The starting design was an 88-residue minibinder modelled against a peptidase M23 domain-containing protein from Pedobacter antarcticus. Its structures were computed, and every effect described here rests on how a structure prediction model scored the interface, with nothing measured.

Target sequence: MVMIVQYPHTLKFDSASGATTEIDENGDTVIIPGVTTTVEVQCRFEPNSKGQFLISNDGLQLYYAWKVYMPLGEVKLQSGMVITGFQNQDVIAFGTVQRFSEGQLNSTAWL

Starting binder sequence: SLPPFPNDDPEQKRLFLRTEVIVLRRALARTPASPANEPALRALLRRIRFLRYLFRERKVFPPEEAARLERAIAEIEAELERRLRALQ

Predicted complex (target, then binder):
Amino acid sequence: MVMIVQYPHTLKFDSASGATTEIDENGDTVIIPGVTTTVEVQCRFEPNSKGQFLISNDGLQLYYAWKVYMPLGEVKLQSGMVITGFQNQDVIAFGTVQRFSEGQLNSTAWL
Amino acid sequence: SLPPFPNDDPEQKRLFLRTEVIVLRRALARTPASPANEPALRALLRRIRFLRYLFRERKVFPPEEAARLERAIAEIEAELERRLRALQ
């Protein structure tokens, strides 16, 4: 009997929330500081063992190192975000999001 | 410490490293100097510095290509540092 954990890993990144801009009485832009938080999401990192690539929006072929699966609705990642992957307390991956897609059963990111 | 690659195939390393320079240039272009972007800029800086470390494996590229890619990495790093200083 084998017990399989669907999301055995964690991805993490820092997000700035609540930061805003306002115009002061002189017409200058003023920044209202927010809070930086670490976002953590359960996921599964899988290596690109077959050497597949993505085609970017401008038609360029991009080679990815990791495909990452995560539960639907946990997070929306965007191209250019830098994330770190963990198994327990060990770093197992570090990458830049090339694409994010929401499927029927899970969300997928390519790094 | 951060992992370098998911496998040891030299061709996949070359493809990945070429791709990463492209991806980081695009990420830089989308990430102007603003307080909302500060965590993203710091993460990109950490990523580009790690990429420079990876390029120490010069034998996966011809010497001229390795030098060109290292220069591109240095240019991206310098711009990230400039943007972060602008937020002070």
């Amino acid at each position: 009997m084998v017990m399989i954990v669907q999301y055995p890993h964690t991805l993490k990144f820092d997000s700035a929330s609540g930061a805003t801009t306002e115009i002061d009485e002189n017409g200058d832009t003023v920044i209202i500081p927010g809070v930086t938080t670490t976002v953590e999401v359960q996921c599964r990192f899988e290596p690109n063992s077959k050497g597949q690539f993505l085609i970017s929006n401008d038609g360029l072929q991009l080679y990815y190192a990791w495909k990452v699966y995560m539960p639907l609705g946990e997070v929306k990642l965007q191209s250019g975000m830098v994330i770190t992957g963990f198994q327990n307390q060990d770093v197992i991956a570090f990458g830049t999001v090339q694409r994010f897609s929401e499927g029927q059963l899970n969300s997928t990111a390519w790094l | 410490s951060l992992p370098p690659f998911p496998n040891d195939d030299p061709e996949q390393k070359r493809l990945f490293l070429r791709t990463e320079v492209i991806v980081l240039r695009r990420a830089l272009a989308r990430t102007p100097a603003s307080p909302a972007n500060e965590p993203a800029l710091r993460a990109l800086l950490r990523r580009i510095r790690f990429l420079r470390y990876l390029f120490r494996e010069r034998k996966v590229f011809p010497p001229e290509e390795a030098a060109r890619l290292e220069r591109a990495i240095a240019e991206i790093e310098a711009e990230l540092e400039r943007r972060l200083r602008a937020l002070q």

The binder sat on a surface made largely of strands. Its first helix ran from target Y63, past L62 and L60, toward S79 and G80. Its second helix covered target V82 and F94, while its N-terminal loop reached W66 and the stretch from V91 to F94.

The first round made the edit L24Y, which underperformed the starting design in silico. Binder L24, in the first helix, had rested against target T96. With tyrosine there, the model could not place the binder confidently, perhaps because the larger ring needed more room. The edit was dropped.

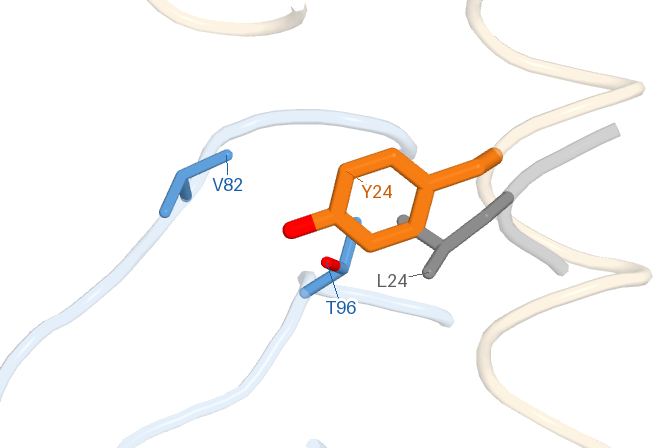
L24Y near target V82 and T96, with the old side chain gray, the new one orange and target residues blue. These views use one predicted model apiece and draw its polar contacts as dashes; the discussion ignores those that don't recur across predictions.

Round two combined A27F and R30K, and the pair was predicted to be very harmful. In the first helix, A27 had lain against target G80 while R30 hydrogen-bonded to S79. No reliable binding position remained. Phenylalanine may have crowded a close approach, or lysine may have been a poor substitute for arginine's branched donor group. Neither was kept.

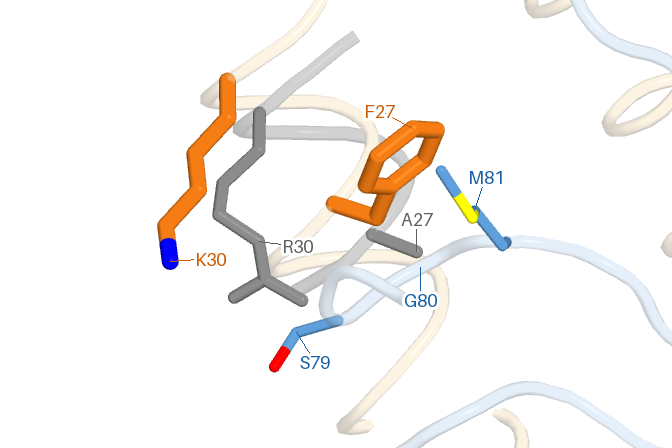
A27F and R30K beside target S79, G80 and M81.

In round three, T19N was far inferior by the score and was discarded. Binder T19, midway along the first helix, had touched target L62 and Y63 and hydrogen-bonded to the Y63 backbone. The variant's placement was uncertain, suggesting that asparagine's longer amide could not stand in for a compact hydroxyl.

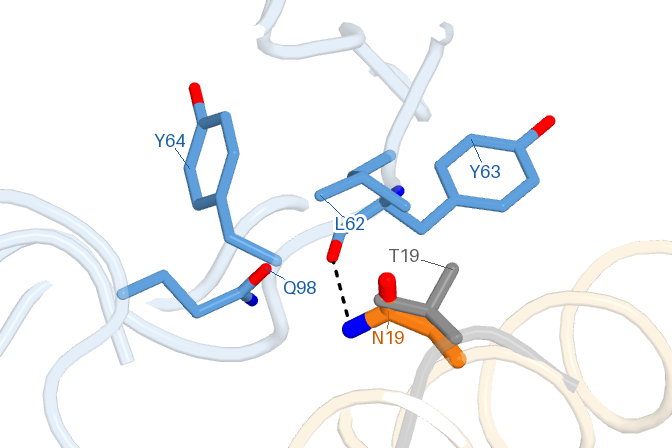
T19N among target L62, Y63, Y64 and Q98.

Round four introduced F16N, making the design much less likely to bind, by the model. One helical turn before T19, the phenylalanine had leaned on target Y63 and A65. A small polar amide probably covered that hydrophobic patch poorly, and no convincing complex emerged. F16 stayed.

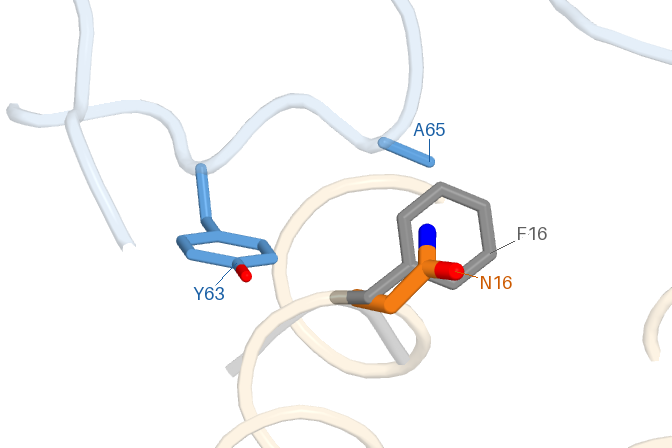
F16N near target Y63 and A65, with the variant laid onto the earlier design's pose.

L15Y, in round five, underperformed by a wide margin in silico. Binder L15 had also pressed on target Y63 from the first helix. Tyrosine's rigid ring may have been too bulky there, although the unreliable pose left the cause unclear. The leucine was retained.

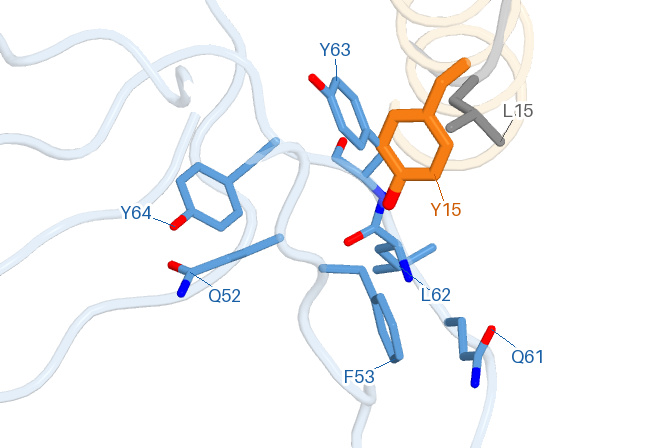
L15Y near target F53, L62 and Y63, with the variant laid onto the earlier design's pose.

Round six paired L2I with T19I, a combination predicted to be strongly harmful. L2, in the N-terminal loop, had touched target V91 and F94. Isoleucine changed the branching there and, at position 19, removed the hydroxyl beside the target Y63 backbone. The model found no trustworthy arrangement, and blame could not be divided between the discarded edits.

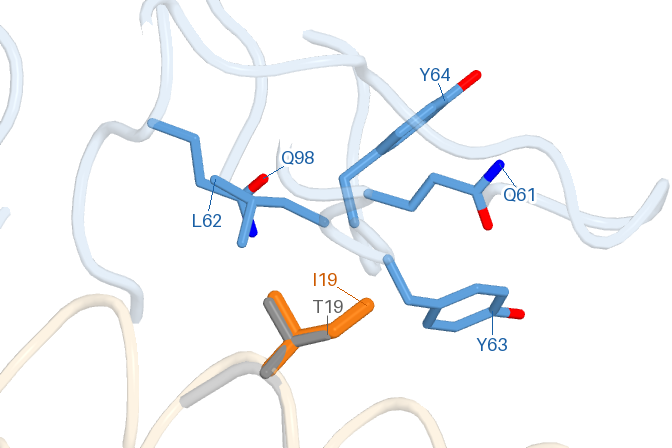
T19I near target L62, Y63 and Q98, with the variant laid onto the earlier design's pose.

Round seven brought F16M and E20N, together far inferior by the score. Flexible methionine replaced the ring against target Y63 and A65, while asparagine removed a first-helix charge that had only grazed target T96 and Q98. Either might have unsettled the complex, which was no longer placed with confidence. The starting design remained the best design so far.

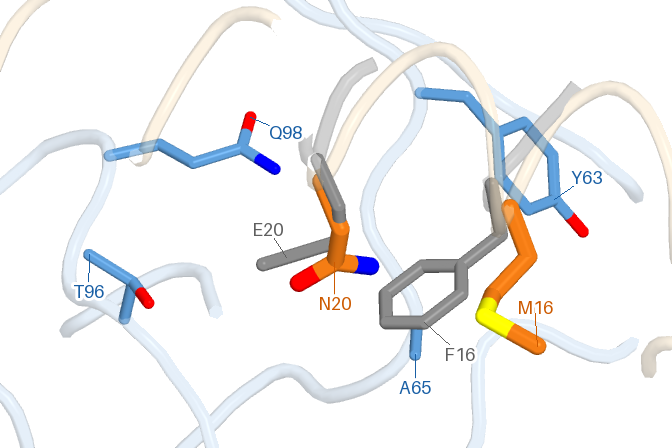
F16M and E20N near target Y63, A65, T96 and Q98, with the variant laid onto the earlier design's pose.

Round eight made the edit R47K, which greatly outperformed the starting design in silico. In the second helix, lysine did what arginine had done, lying across target V82, F94 and G95 and hydrogen-bonding to the F94 backbone. Elsewhere, binder P3 reached target F94 as L2 left V91 and F94. The slimmer side chain may have fitted more easily, but the contacts did not explain so large a gain. R47K was carried forward.

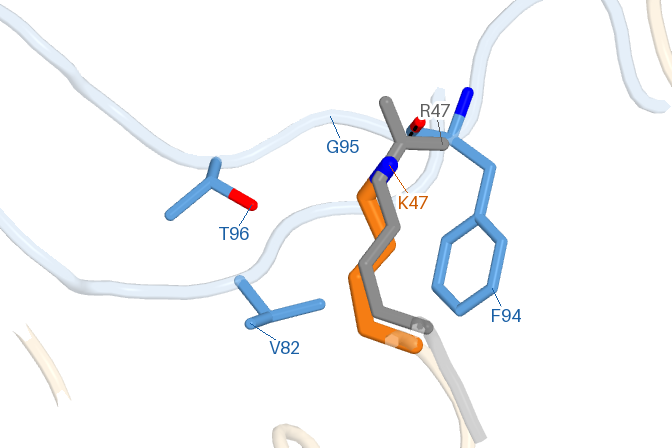
R47K against target V82, F94, G95 and T96.

Q12K followed in round nine and was predicted to be helpful. Early in the first helix, glutamine had both touched and hydrogen-bonded to target Y63. Lysine kept only the packing, and binder P3 slipped off target F94. The hydrogen bond was apparently dispensable, though the source of the improvement was unclear. K12 joined the best design so far.

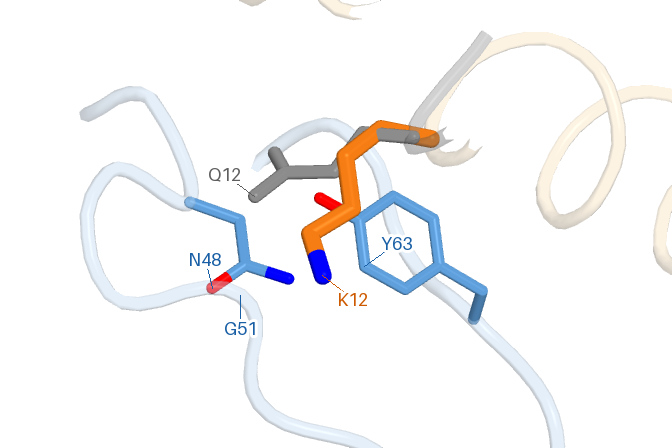
Q12K near target N48, G51 and Y63.

With L15N in round ten, the design became less likely to bind, by the model. Leucine by then touched target F53 as well as Y63, and asparagine reached both. Binder K12 gained a hydrogen bond to the target S49 backbone, while K47 lost its bond to F94. Taken with L15Y, this suggested that these aromatic rings suited a medium-sized nonpolar partner, and L15 stayed.

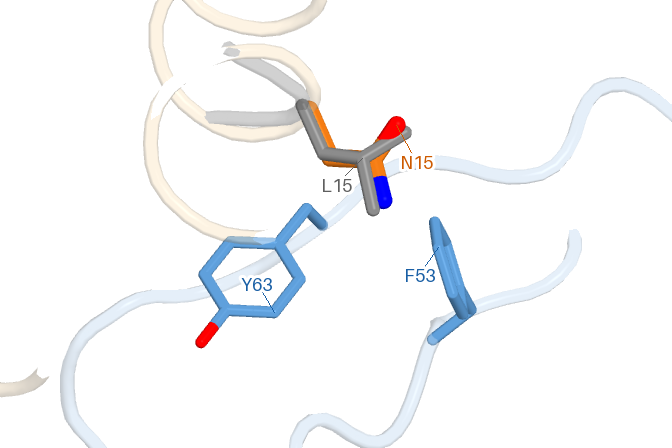
L15N beside target F53 and Y63.

Round eleven tested T19S, which was predicted to be harmless but no improvement. Serine preserved the packing on target L62 and Y63 and the hydrogen bond to the Y63 backbone. A small hydroxyl side chain thus seemed sufficient, with threonine's methyl group adding little. The best design so far was unchanged.

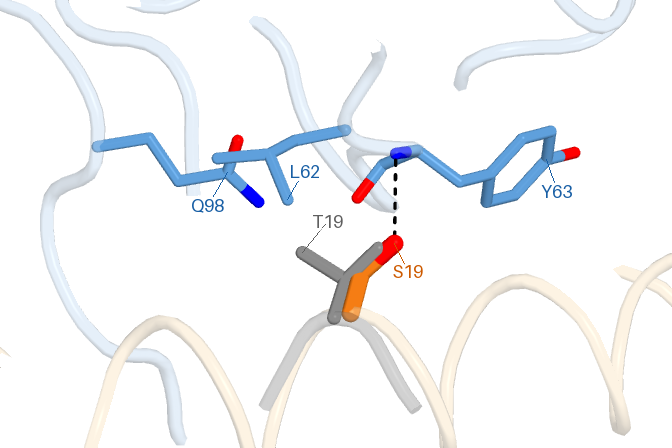
T19S near target L62, Y63 and Q98.

Round twelve combined N7P with T19S, and the result was superior by the score. Serine again kept threonine's contacts, and loop position 7 only brushed target Y63 before and after. The loop itself shifted: binder L2 settled against target H9, F45 and W66, while P3 left V91 and A93 and P6 left A65. Since T19S alone had been neutral, proline probably helped by restricting the loop's shape, though it was never tested alone. Both edits were carried forward.

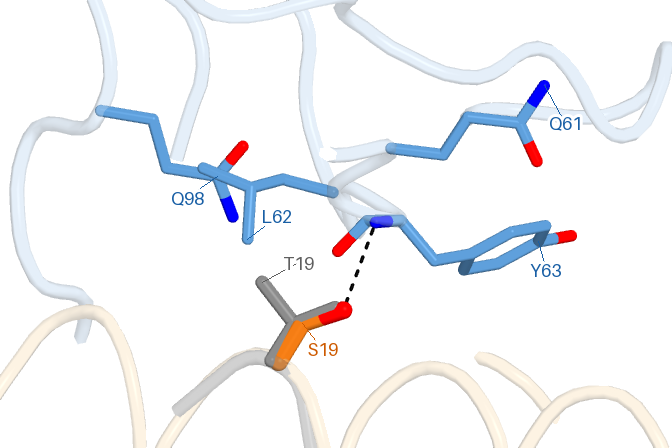
T19S among target Q61, L62, Y63 and Q98.

In round thirteen, I22L and L24A together badly underperformed the best design so far in silico. Leucine at first-helix position 22 still met target L60 and L62, but alanine at 24 lost steady contact with T96. In the loop, binder L2 lost target F45 and its backbone hydrogen bond to Q87, and F5 lost its backbone pairing with target I92. The shortened side chain was a plausible culprit, but neither edit was isolated, and both were dropped.

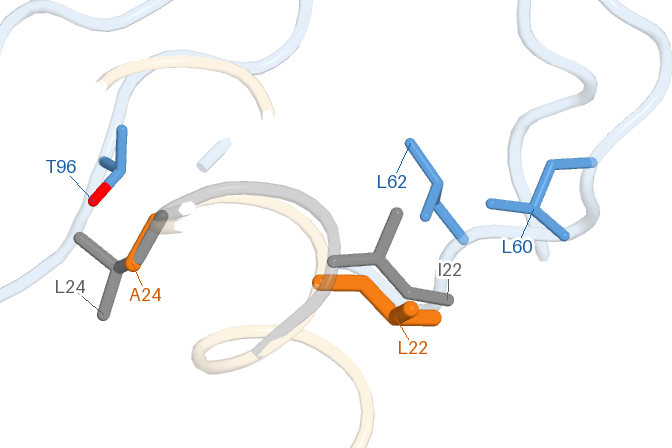
I22L and L24A near target L60, L62 and T96.

F16L, in round fourteen, left the design about as likely to bind, by the model. Leucine held target Y63 and A65 but gave up Y64, and binder V23 lost touch with target L62. A suitably shaped hydrophobic side chain evidently could serve without being aromatic. With nothing gained, F16 remained.

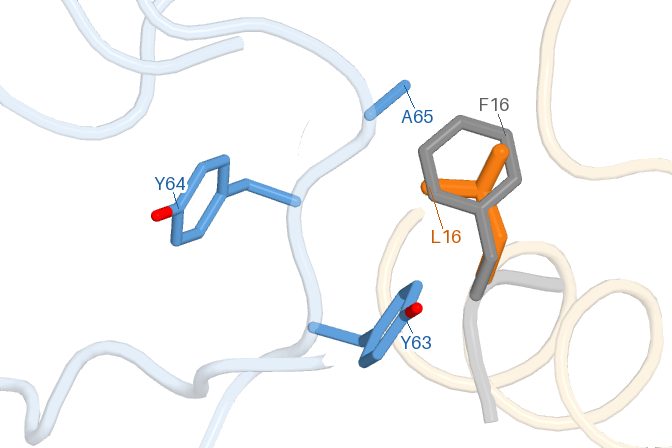
F16L against target Y63, Y64 and A65.

Round fifteen introduced R46I, which was inferior by the score and was set aside. In the second helix, arginine had only skimmed target F94, whereas isoleucine packed against it. The loop lost the same contacts with target F45, Q87 and I92 as in round thirteen. Added hydrophobic contact was therefore no guarantee of improvement.

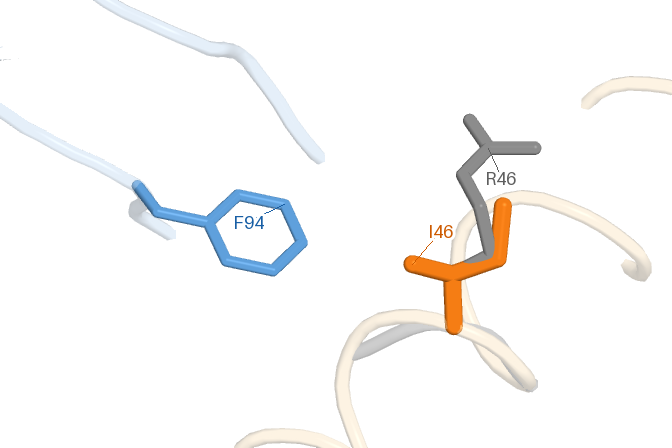
R46I beside target F94.

K47L, the edit in round sixteen, was predicted to be essentially neutral. Leucine covered target V82, F94 and G95 without lysine's hydrogen bond, suggesting that packing mattered more here than charge. The same loop contacts disappeared again, this time as binder P3 gained target P47 and W66, so their loss did not always bring a penalty. K47 was retained.

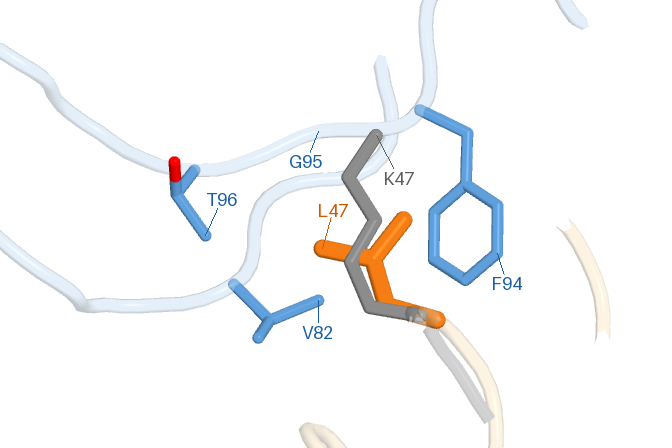
K47L against target V82, F94, G95 and T96.

In round seventeen, R26H underperformed in silico. The first-helix arginine had formed a salt bridge with target D58, which the shorter, mostly uncharged histidine hardly reached. Those loop contacts were lost once more, but the missing charge pair was the most direct explanation. R26 stayed.

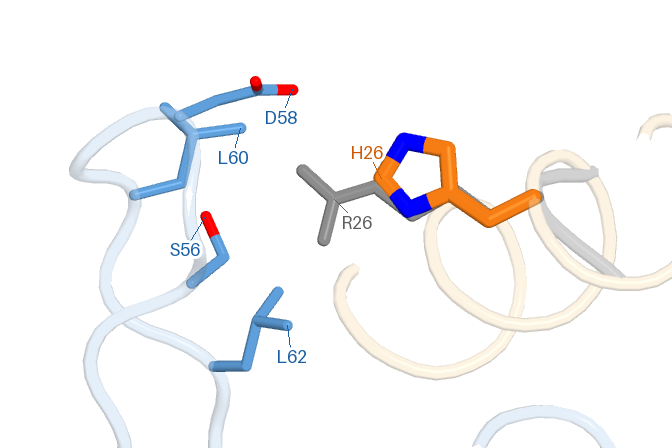
R26H near target S56, D58, L60 and L62.

Round eighteen made the edit L2P, predicted to be harmful. Leucine had nestled against target H9, F45, W66 and I92, with a backbone hydrogen bond to Q87. Proline, which lacks both leucine's reach and a backbone NH, made no lasting contact, and binder F5 lost its pairing with target I92. The edit probably removed a loop anchor and was rejected.

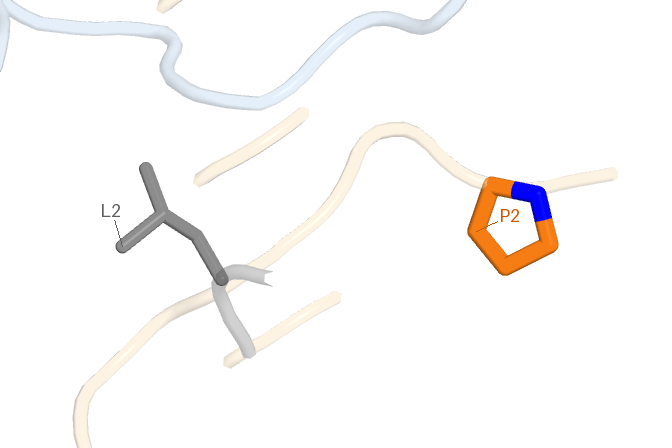
L2P with the old binder laid onto the new pose, and no target residue close enough to be drawn.

The best design overall came from round twelve and carried N7P, Q12K, T19S and R47K. It was far superior to the start by the score, with a confidently predicted interface.

Final binder sequence: SLPPFPPDDPEKKRLFLRSEVIVLRRALARTPASPANEPALRALLRKIRFLRYLFRERKVFPPEEAARLERAIAEIEAELERRLRALQ

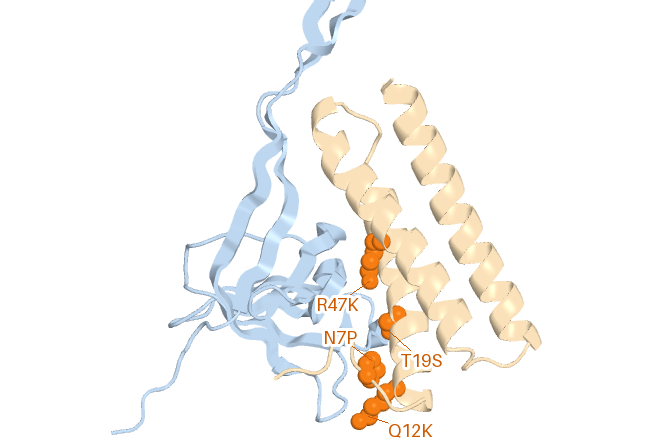
The final complex, with the target pale blue, the binder pale orange and side chains that differ from the start as orange spheres.

For this target, the predictions favored a first helix fitted closely around target Y63, with binder lysine at 12, leucine at 15, phenylalanine or leucine at 16, and serine or threonine at 19 to meet the target backbone. Further along, they favored keeping leucine at 24 against target T96 and arginine at 26 opposite target D58. Over target V82 and F94, binder position 47 suited lysine or leucine. In the loop, the preferred design had proline at 7 and leucine at 2, reaching toward target F45 and W66.

The predictions argued against tyrosine at binder positions 15 and 24, asparagine at 15, 16 and 19, histidine at 26, isoleucine at 46, arginine at 47 and proline at 2. They also supported leaving binder I22, A27 and R30 alone, although those residues had been changed only in paired edits.